Designing a minibinder against a BFN domain-containing protein

A phenylalanine on a helix near the end of the target chain sits among a cluster of binder leucines and alanines. The target is a BFN domain-containing protein from Actinomycetota, and the binder is a 76-residue pair of helices joined by a loop.

Target sequence: MTNRIPAELEGIRVEVPSNIPVMLIRETGGERRVIPIYIGESEASAISVALSGVVPDRPLTHDLLLNIVSDLGGEVSTVEITEVREHTYFANLHISVKGSEQVISLRPSDAIALAVRADVPIFVDSALLDKVGKASVGVEETDEEEILDDFREFINSINPEDFQG

Starting binder: SEIEELIKQAEELLKMVSEALERVEEELEELIESSDDGSFPDSAVDEMPRLYAMMFRLMGARELLRFALRILKRRQ

Modelled complex:
Amino acid sequence: MTNRIPAELEGIRVEVPSNIPVMLIRETGGERRVIPIYIGESEASAISVALSGVVPDRPLTHDLLLNIVSDLGGEVSTVEITEVREHTYFANLHISVKGSEQVISLRPSDAIALAVRADVPIFVDSALLDKVGKASVGVEETDEEEILDDFREFINSINPEDFQG
Amino acid sequence: SEIEELIKQAEELLKMVSEALERVEEELEELIESSDDGSFPDSAVDEMPRLYAMMFRLMGARELLRFALRILKRRQ
């Protein structure tokens, strides 16, 4: 039997040279281990909007999802990042409906966006933390030649007028 | 030398990218502040996600340039 460990969204970083956003989920106590989860640009943007606290009159997708849950008589209670299979991470959304718990599987990025929006606890499965948790997030061992190749490609593709507005 | 020229280009681009990132961050702050005082235009619903996407792209470019500069200066 695995236990769930309290965690928090530490932030989103961008991995170089791939330029892929990385969501950092950190255990709040104990060893303070972190799980880096690669996400898409649109997912990173959605989480950032949630963190900003802005609630527009016309709901964005995650606001709409919470509205739908609420209109159907439910309430989000927690989210949990549960496992990884072949580099794909899985999460669960826990919803209370009339005292009964419902569990919906979803992407970790959506779970986090909803959890931030609903201000509910985030958990990570203890077995997952044991398997992939890290003491620190280091972007190391990136091939220097790969970095320089990407840099050369970047400067050759840039029009100086792109930055002068 | 070729390395010196690349360093000069990287430093110039890093400055430009950093300034662009500052402008995007300021624009996001302005949108957030207008929401706090009840003046949030409907056009901002689409604008904020696009600004955050641009912010992440600029952050990636900045980190690439920082790594490239570190490598180039070490090899100089």
């Amino acid at each position: 039997m695995t236990n769930r460990i309290p965690a928090e969204l530490e932030g989103i970083r961008v991995e170089v040279p791939s330029n892929i956003p990385v969501m950092l989920i950190r255990e709040t106590g104990g060893e303070r281990r972190v799980i880096p989860i690669y996400i898409g640009e649109s997912e990173a943007s959605a989480i950032s909007v949630a963190l900003s606290g802005v609630v527009p009159d016309r709901p964005l997708t995650h606001d709409l999802l919470l509205n739908i849950v609420s209109d159907l008589g439910g309430e989000v209670s927690t989210v949990e990042i549960t496992e990884v299979r072949e580099h794909t991470y899985f999460a669960n959304l826990h919803i209370s409906v009339k005292g009964s718990e419902q569990v919906i599987s979803l992407r970790p990025s959506d779970a986090i966006a909803l959890a931030v929006r609903a201000d509910v606890p985030i958990f990570v499965d203890s077995a997952l933390l044991d398997k992939v948790g890290k003491a620190s997030v280091g972007v190391e061992e990136t091939d220097e030649e790969e970095i320089l190749d990407d840099f050369r490609e970047f400067i050759n593709s840039i029009n100086p007028e792109d930055f002068q507005g | 030398s070729e390395i010196e020229e690349l360093i000069k280009q990287a430093e110039e681009l890093l400055k430009m990218v950093s300034e662009a990132l500052e402008r995007v961050e300021e624009e996001l702050e302005e949108l957030i502040e207008s929401s706090d005082d009840g003046s949030f235009p409907d056009s901002a619903v689409d604008e904020m996600p696009r600004l955050y996407a641009m912010m992440f792209r600029l952050m990636g470019a900045r980190e690439l340039l920082r790594f490239a500069l570190r490598i180039l200066k070490r090899r100089q």

That phenylalanine is the target's Phe151. Both binder helices meet it, and the second also runs past the target's Val14, Ser45 and Glu144. Every structure and effect here comes from computational prediction, and none has been confirmed by experiment. Each mutant carries two substitutions in the binder and is compared with the current lead, initially the starting design.

Mutant 1. Changing valine 17 to isoleucine and leucine 64 to isoleucine is predicted to weaken binding. In the current lead, Val17 on the first helix touches the target's Phe163, while Leu64 on the second lies against its Asp150 and Phe154. The mutant cannot be placed reliably on the target, so contacts cannot explain the loss.

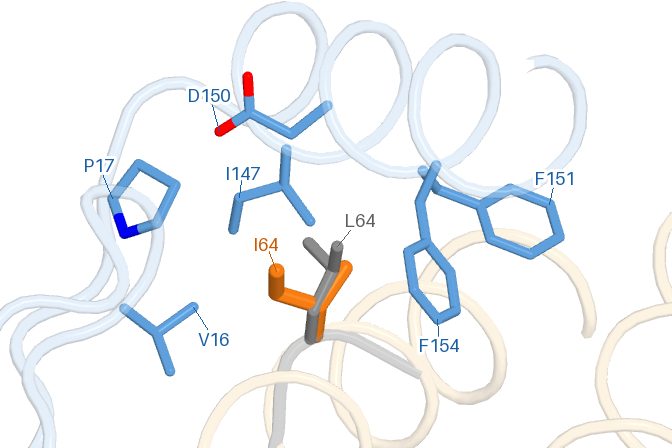
Leucine 64 to isoleucine near the target's Asp150, Phe151 and Phe154, with the old side chain gray, the new one orange and target residues blue. Only one of the repeated predictions is pictured each time, with dashes for its possible hydrogen bonds; the description keeps to bonds found in a majority of the models.

Mutant 2. With leucine 6 to isoleucine and glycine 60 to serine, the design scores about level with the current lead, which stays. Ile6 keeps the first helix's contact with the target's Phe151. Gly60, on the second helix, grazes the target's Val14, Val16 and Asn19, and serine grazes only Val14. A small side chain appears to fit here.

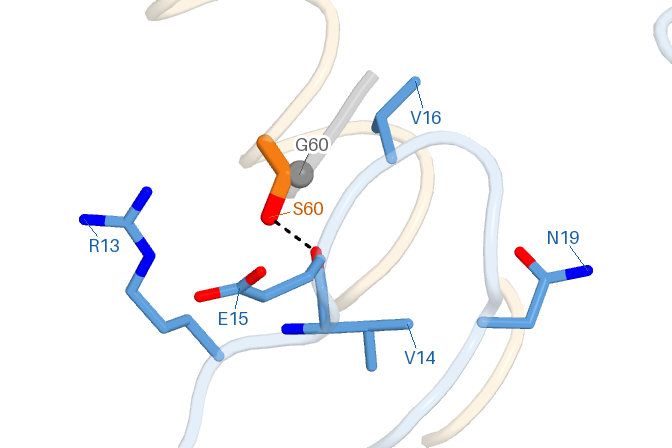
Glycine 60 to serine beside the target's Val14, Val16 and Asn19.

Mutant 3. Leucine 6 to isoleucine, paired with phenylalanine 56 to tyrosine, is expected to make little difference. Ile6 again meets the target's Phe151. Tyr56, on the second helix, keeps the ring against the target's Ile12, Val14 and Ala44 and adds a hydrogen bond to its Ser48. That bond may only repay the cost of taking a hydroxyl out of water.

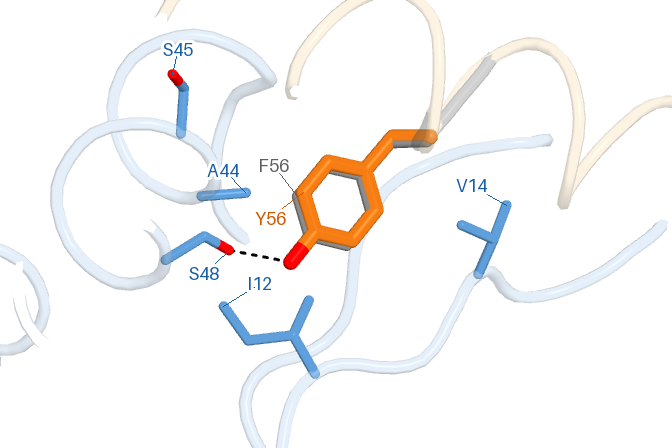
Phenylalanine 56 to tyrosine among the target's Ile12, Val14, Ala44 and Ser48.

Mutant 4. Combining phenylalanine 56 to tyrosine with leucine 64 to isoleucine is expected to hurt. Tyr56 makes the same contacts as before, but position 64 trades the target's Asp150 and Phe154 for Phe151. The binder's Leu6 and Leu13 also lose the target's Phe151 and Phe154, respectively. Since mutant 3 tolerates the tyrosine, isoleucine is the likelier cause, perhaps because it branches so close to the backbone.

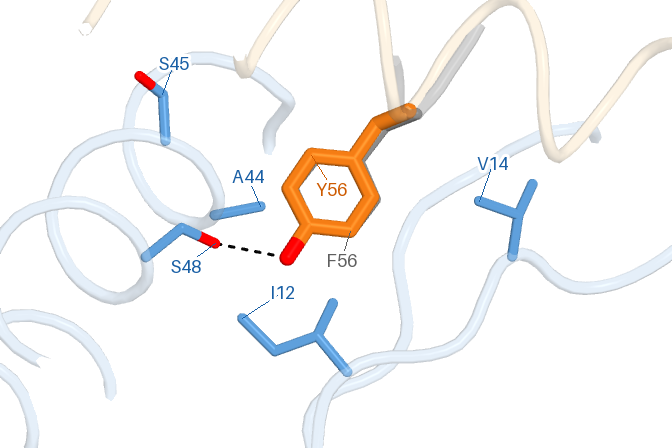
Phenylalanine 56 to tyrosine, with the target's Ile12, Val14, Ala44, Ser45 and Ser48.

Mutant 5. Leucine 64 to methionine with alanine 68 to methionine scores below the current lead. Met64 reaches the target's Pro17, Phe151 and Phe154, and Met68 extends beyond alanine's contact with Phe151 to Phe154 and Ile155. Meanwhile the binder's Leu6, Ala10 and Leu13 lose their contacts with those rings. The longer side chains seem to crowd out the first helix.

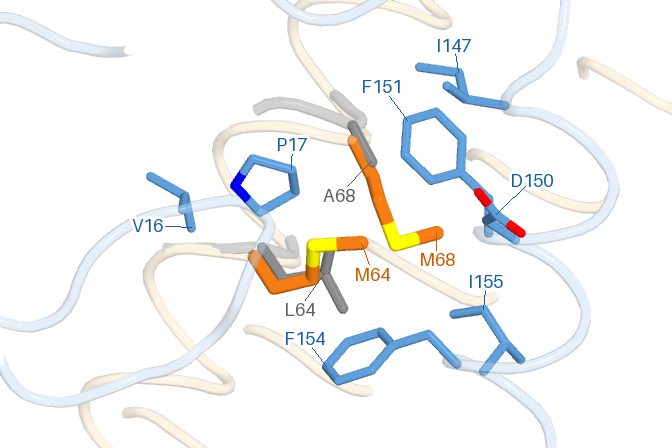
Leucine 64 and alanine 68 to methionine, near the target's Pro17, Phe151, Phe154 and Ile155.

Mutant 6. Methionine 54 to phenylalanine and phenylalanine 67 to arginine, both on the second helix, are together predicted to strengthen binding. Met54 has no lasting target contact, whereas Phe54 lies against the target's Asp162, Phe163 and Gly165. Arg67 retains the old ring's contacts with the target's Val16 and Ile147, presumably through its hydrocarbon stem. Engaging the target's tail is a plausible benefit, though neither substitution is tested alone. This mutant becomes the current lead.

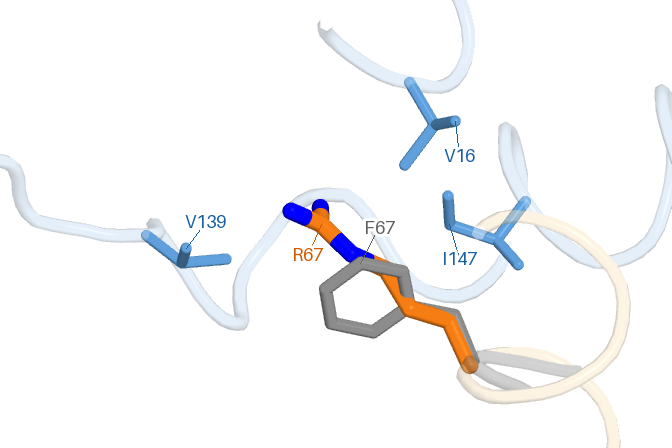
Phenylalanine 67 to arginine beside the target's Val16, Val139 and Ile147.

Mutant 7. Leucine 58 to glycine plus glycine 60 to lysine is predicted to bind far worse, and no dependable arrangement of the complex emerges. In the current lead, Leu58 touches the target's Phe163. Glycine removes that side chain and may loosen the second helix, while lysine may be too long for the space beside the target's Val14.

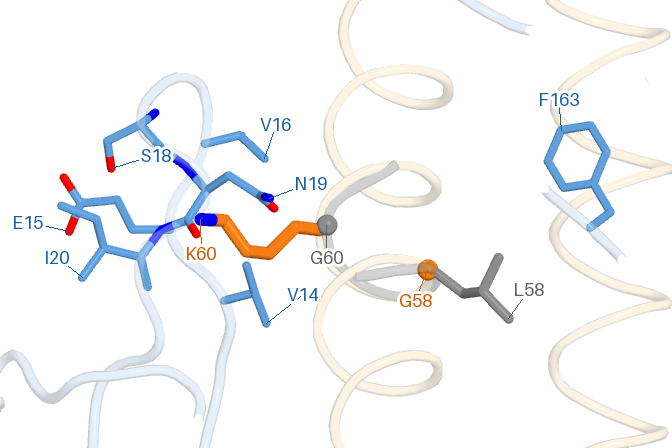
Glycine 60 to lysine and leucine 58 to glycine, laid onto the earlier design's pose, near the target's Val14, Val16, Asn19 and Phe163.

Mutant 8. Alanine 10 to glycine and glycine 60 to leucine are expected to hurt badly. Without its methyl group, position 10 only brushes the target's Phe151. Leu60 presses on the target's Val14, the binder shifts, and its Ile32, Ser35 and Phe40 all lose the target's Val54. Bulk at position 60 may be levering the partners apart.

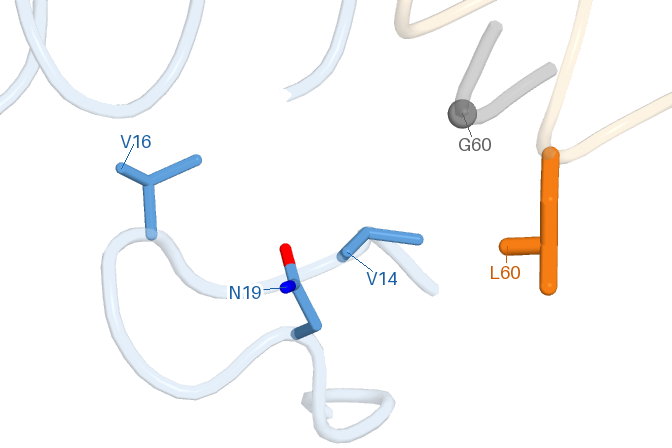
Glycine 60 to leucine beside the target's Val14, Val16 and Asn19.

Mutant 9. The pairing of alanine 61 to tyrosine with isoleucine 71 to valine is predicted to stabilize the complex. Tyr61, on the second helix, keeps alanine's contact with the target's Phe154 and also reaches Ile158, suggesting room for a ring. The smaller Val71 still meets the target's Glu144, Ile147 and Leu148. The binder's Arg57 also gains a hydrogen bond involving the backbone with the target's Asn19. Both substitutions carry forward.

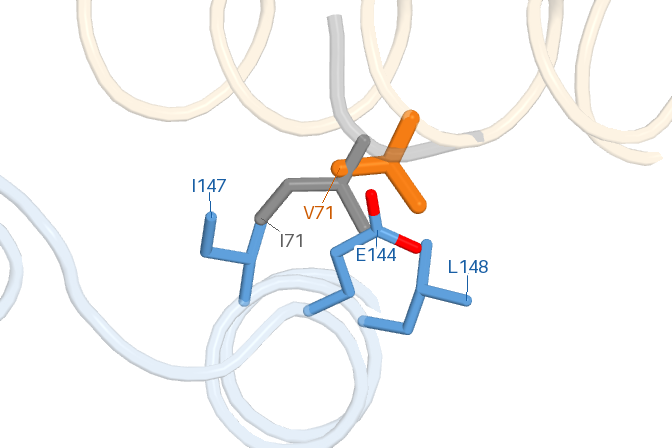
Isoleucine 71 to valine against the target's Glu144, Ile147 and Leu148.

Mutant 10. Valine 71 to phenylalanine with arginine 75 to tyrosine is predicted to destabilize the complex. Phe71 finds no target partners beyond valine's. At the end of the second helix, Arg75 forms salt bridges with the target's Glu144 and Glu145, but tyrosine makes no consistent contact. Losing a positive charge at this acidic patch is a likely cost.

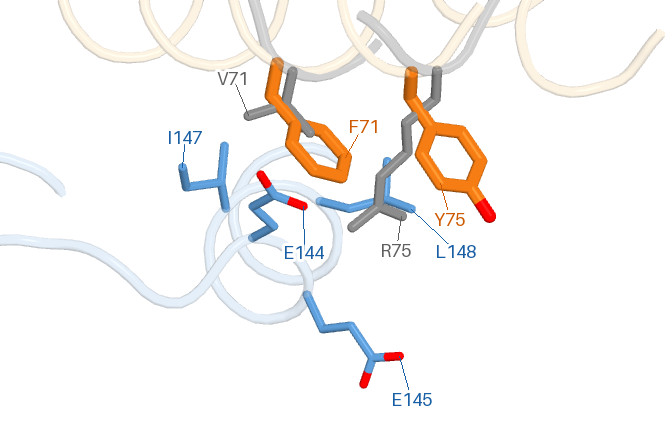
Valine 71 to phenylalanine and arginine 75 to tyrosine, near the target's Glu144, Glu145, Ile147 and Leu148.

Mutant 11. Phenylalanine 40 to methionine and leucine 65 to isoleucine score above the current lead and replace it. In the binder's loop, Met40 keeps the target's Val54 but gives up Pro56. Ile65, like leucine, touches the target's Phe151 and Phe154. The gain may be indirect, since the binder's Glu2 now forms a salt bridge with the target's Arg152, and its Leu13 and Leu64 reach the target's Phe151 and Pro17, respectively.

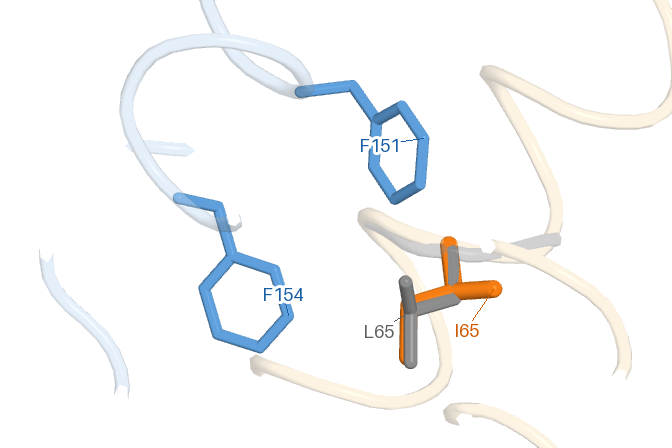
Leucine 65 to isoleucine against the target's Phe151 and Phe154.

Mutant 12. Aspartate 36 to lysine and aspartate 37 to glycine leave predicted binding essentially unchanged, and neither is kept. These positions end the first helix and make no regular target contact before or after, which probably explains why even a charge reversal passes unnoticed.

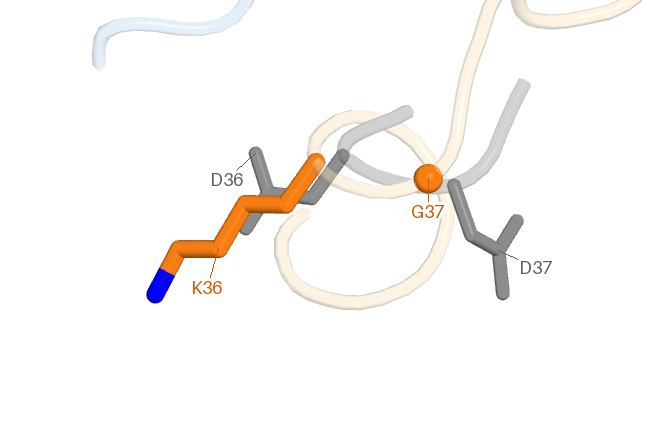
Aspartate 36 to lysine and aspartate 37 to glycine, with no target residue close enough to draw.

Mutant 13. Methionine 16 to arginine with proline 49 to leucine is expected neither to help nor to hurt. Arg16 still touches the target's Phe163. Leu49 retains proline's contact with the target's Val49 and its backbone hydrogen bond to Ser45, and now also rests against that serine. The binder's loop gains hydrogen bonds to the target's Asp57, but its Asp46 loses a salt bridge with the target's Arg58, so the effects may cancel.

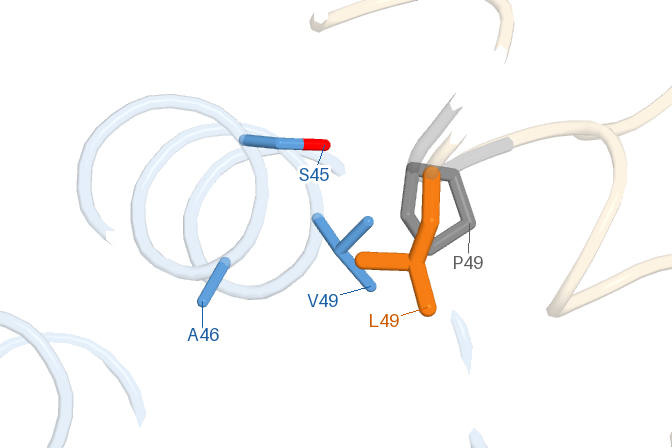
Proline 49 to leucine beside the target's Ser45, Ala46 and Val49.

Mutant 14. Glutamate 12 to valine and tyrosine 52 to phenylalanine score on a par with the current lead. Position 12 stays clear of the target. Phe52 covers the target's Ser45, Ser48 and Val49 just as tyrosine does, so the hydroxyl appears dispensable.

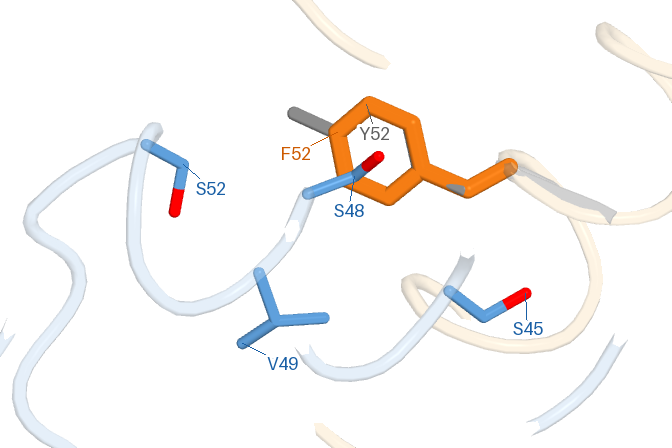
Tyrosine 52 to phenylalanine over the target's Ser45, Ser48, Val49 and Ser52.

Mutant 15. Alanine 20 to lysine together with alanine 68 to arginine is predicted to weaken binding sharply. Lys20 keeps alanine's contact with the target's Phe163. Arg68 still meets the target's Phe151, adding a salt bridge to Asp150 and a hydrogen bond to the backbone of Ile147. Yet the binder's Gln9 loses the target's Ile155, and its Leu13 loses the target's Phe154 and Phe163. As in mutant 5, a long side chain at 68 may displace the first helix.

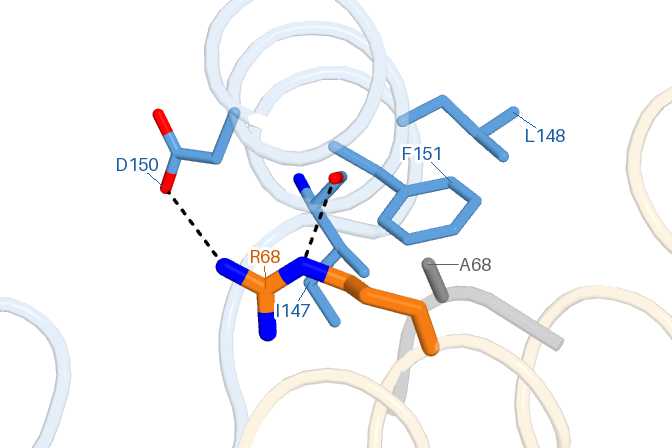
Alanine 68 to arginine near the target's Ile147, Leu148, Asp150 and Phe151.

Mutant 16. Methionine 48 to leucine and glutamate 63 to isoleucine, both on the second helix, have little predicted effect. Leu48 keeps the target's Val54 and adds Val49, while Ile63 touches the target's Val16 as glutamate does. These nonpolar swaps seem to fit, but the current lead stands.

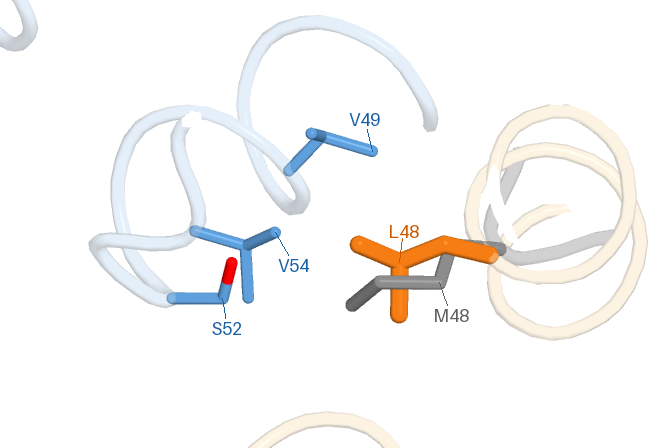
Methionine 48 to leucine near the target's Val49, Ser52 and Val54.

Mutant 17. With isoleucine 32 to alanine and alanine 53 to glycine, the design is predicted to bind about as well as the current lead. Ala32, late in the first helix, loses the target's Ser52 and only skims Val54. Position 53 trades contact with the target's Glu41 for a backbone hydrogen bond to Ser45. Neither original side chain appears essential.

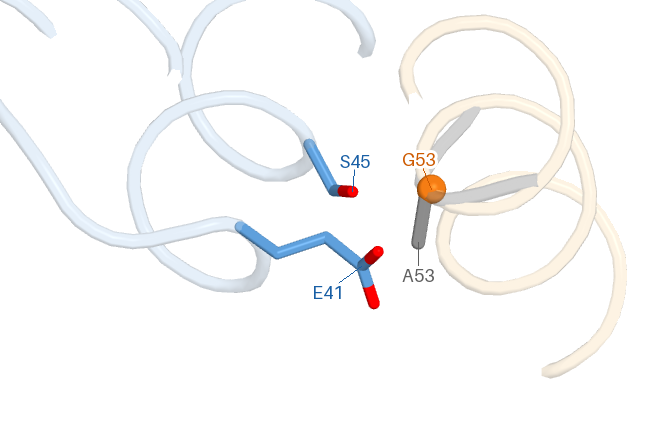
Alanine 53 to glycine beside the target's Glu41 and Ser45.

Mutant 18. Glycine 60 to leucine with tyrosine 61 to isoleucine scores far below the current lead. Leu60 pushes against the target's Ile12 and Val14, and the binder's Phe56 loses its own contact with that valine. Ile61 keeps the target's Phe154 but no longer reaches Ile158. The shorter reach may matter, although the echo of mutant 8 points toward crowding at position 60.

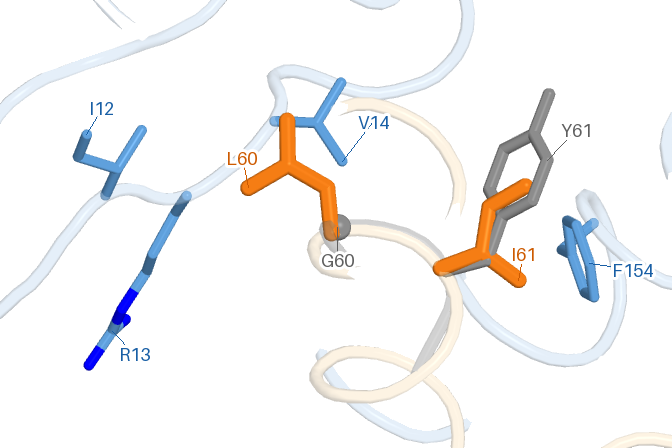
Tyrosine 61 to isoleucine and glycine 60 to leucine, with the old binder laid onto the new pose, near the target's Ile12, Val14 and Phe154.

The best design overall is mutant 11, which scores far above the start and has a confidently predicted interface. It carries Met40, Phe54, Tyr61, Ile65, Arg67 and Val71.

Final binder: SEIEELIKQAEELLKMVSEALERVEEELEELIESSDDGSMPDSAVDEMPRLYAFMFRLMGYRELIRRALRVLKRRQ

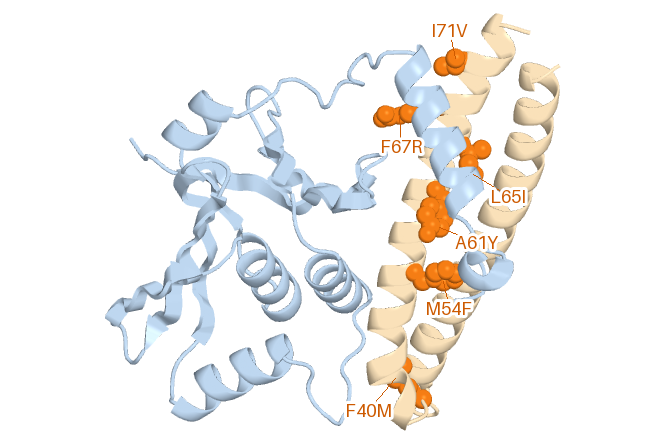
The whole final complex, with the target pale blue, the binder pale orange and side chains that differ from the start as orange spheres.

The predictions favor a close nonpolar fit around the target's Phe151 and Phe154, supplied by the binder's Leu6, Ala10, Leu13, Leu64, Ile65 and Ala68. They also favor designs with rings at binder positions 54 and 61, reaching the target's Phe163 and Ile158, and a compact valine at 71, though each arrives with a partner substitution. Either phenylalanine or tyrosine appears to suit binder positions 52 and 56, facing the target's Val49 and Val14. Charged binder residues complete the modelled interface, with Arg74 and Arg75 at the target's Glu144 and Glu145, Arg57 at its Glu41, and Glu2 at its Arg152.

The predictions disfavor designs that put a large side chain at binder position 60, lengthen Ala68, replace Leu64 with isoleucine or methionine, or give up Arg75. Against this target, new contacts are not expected to pay when they pull the first helix away from the phenylalanines.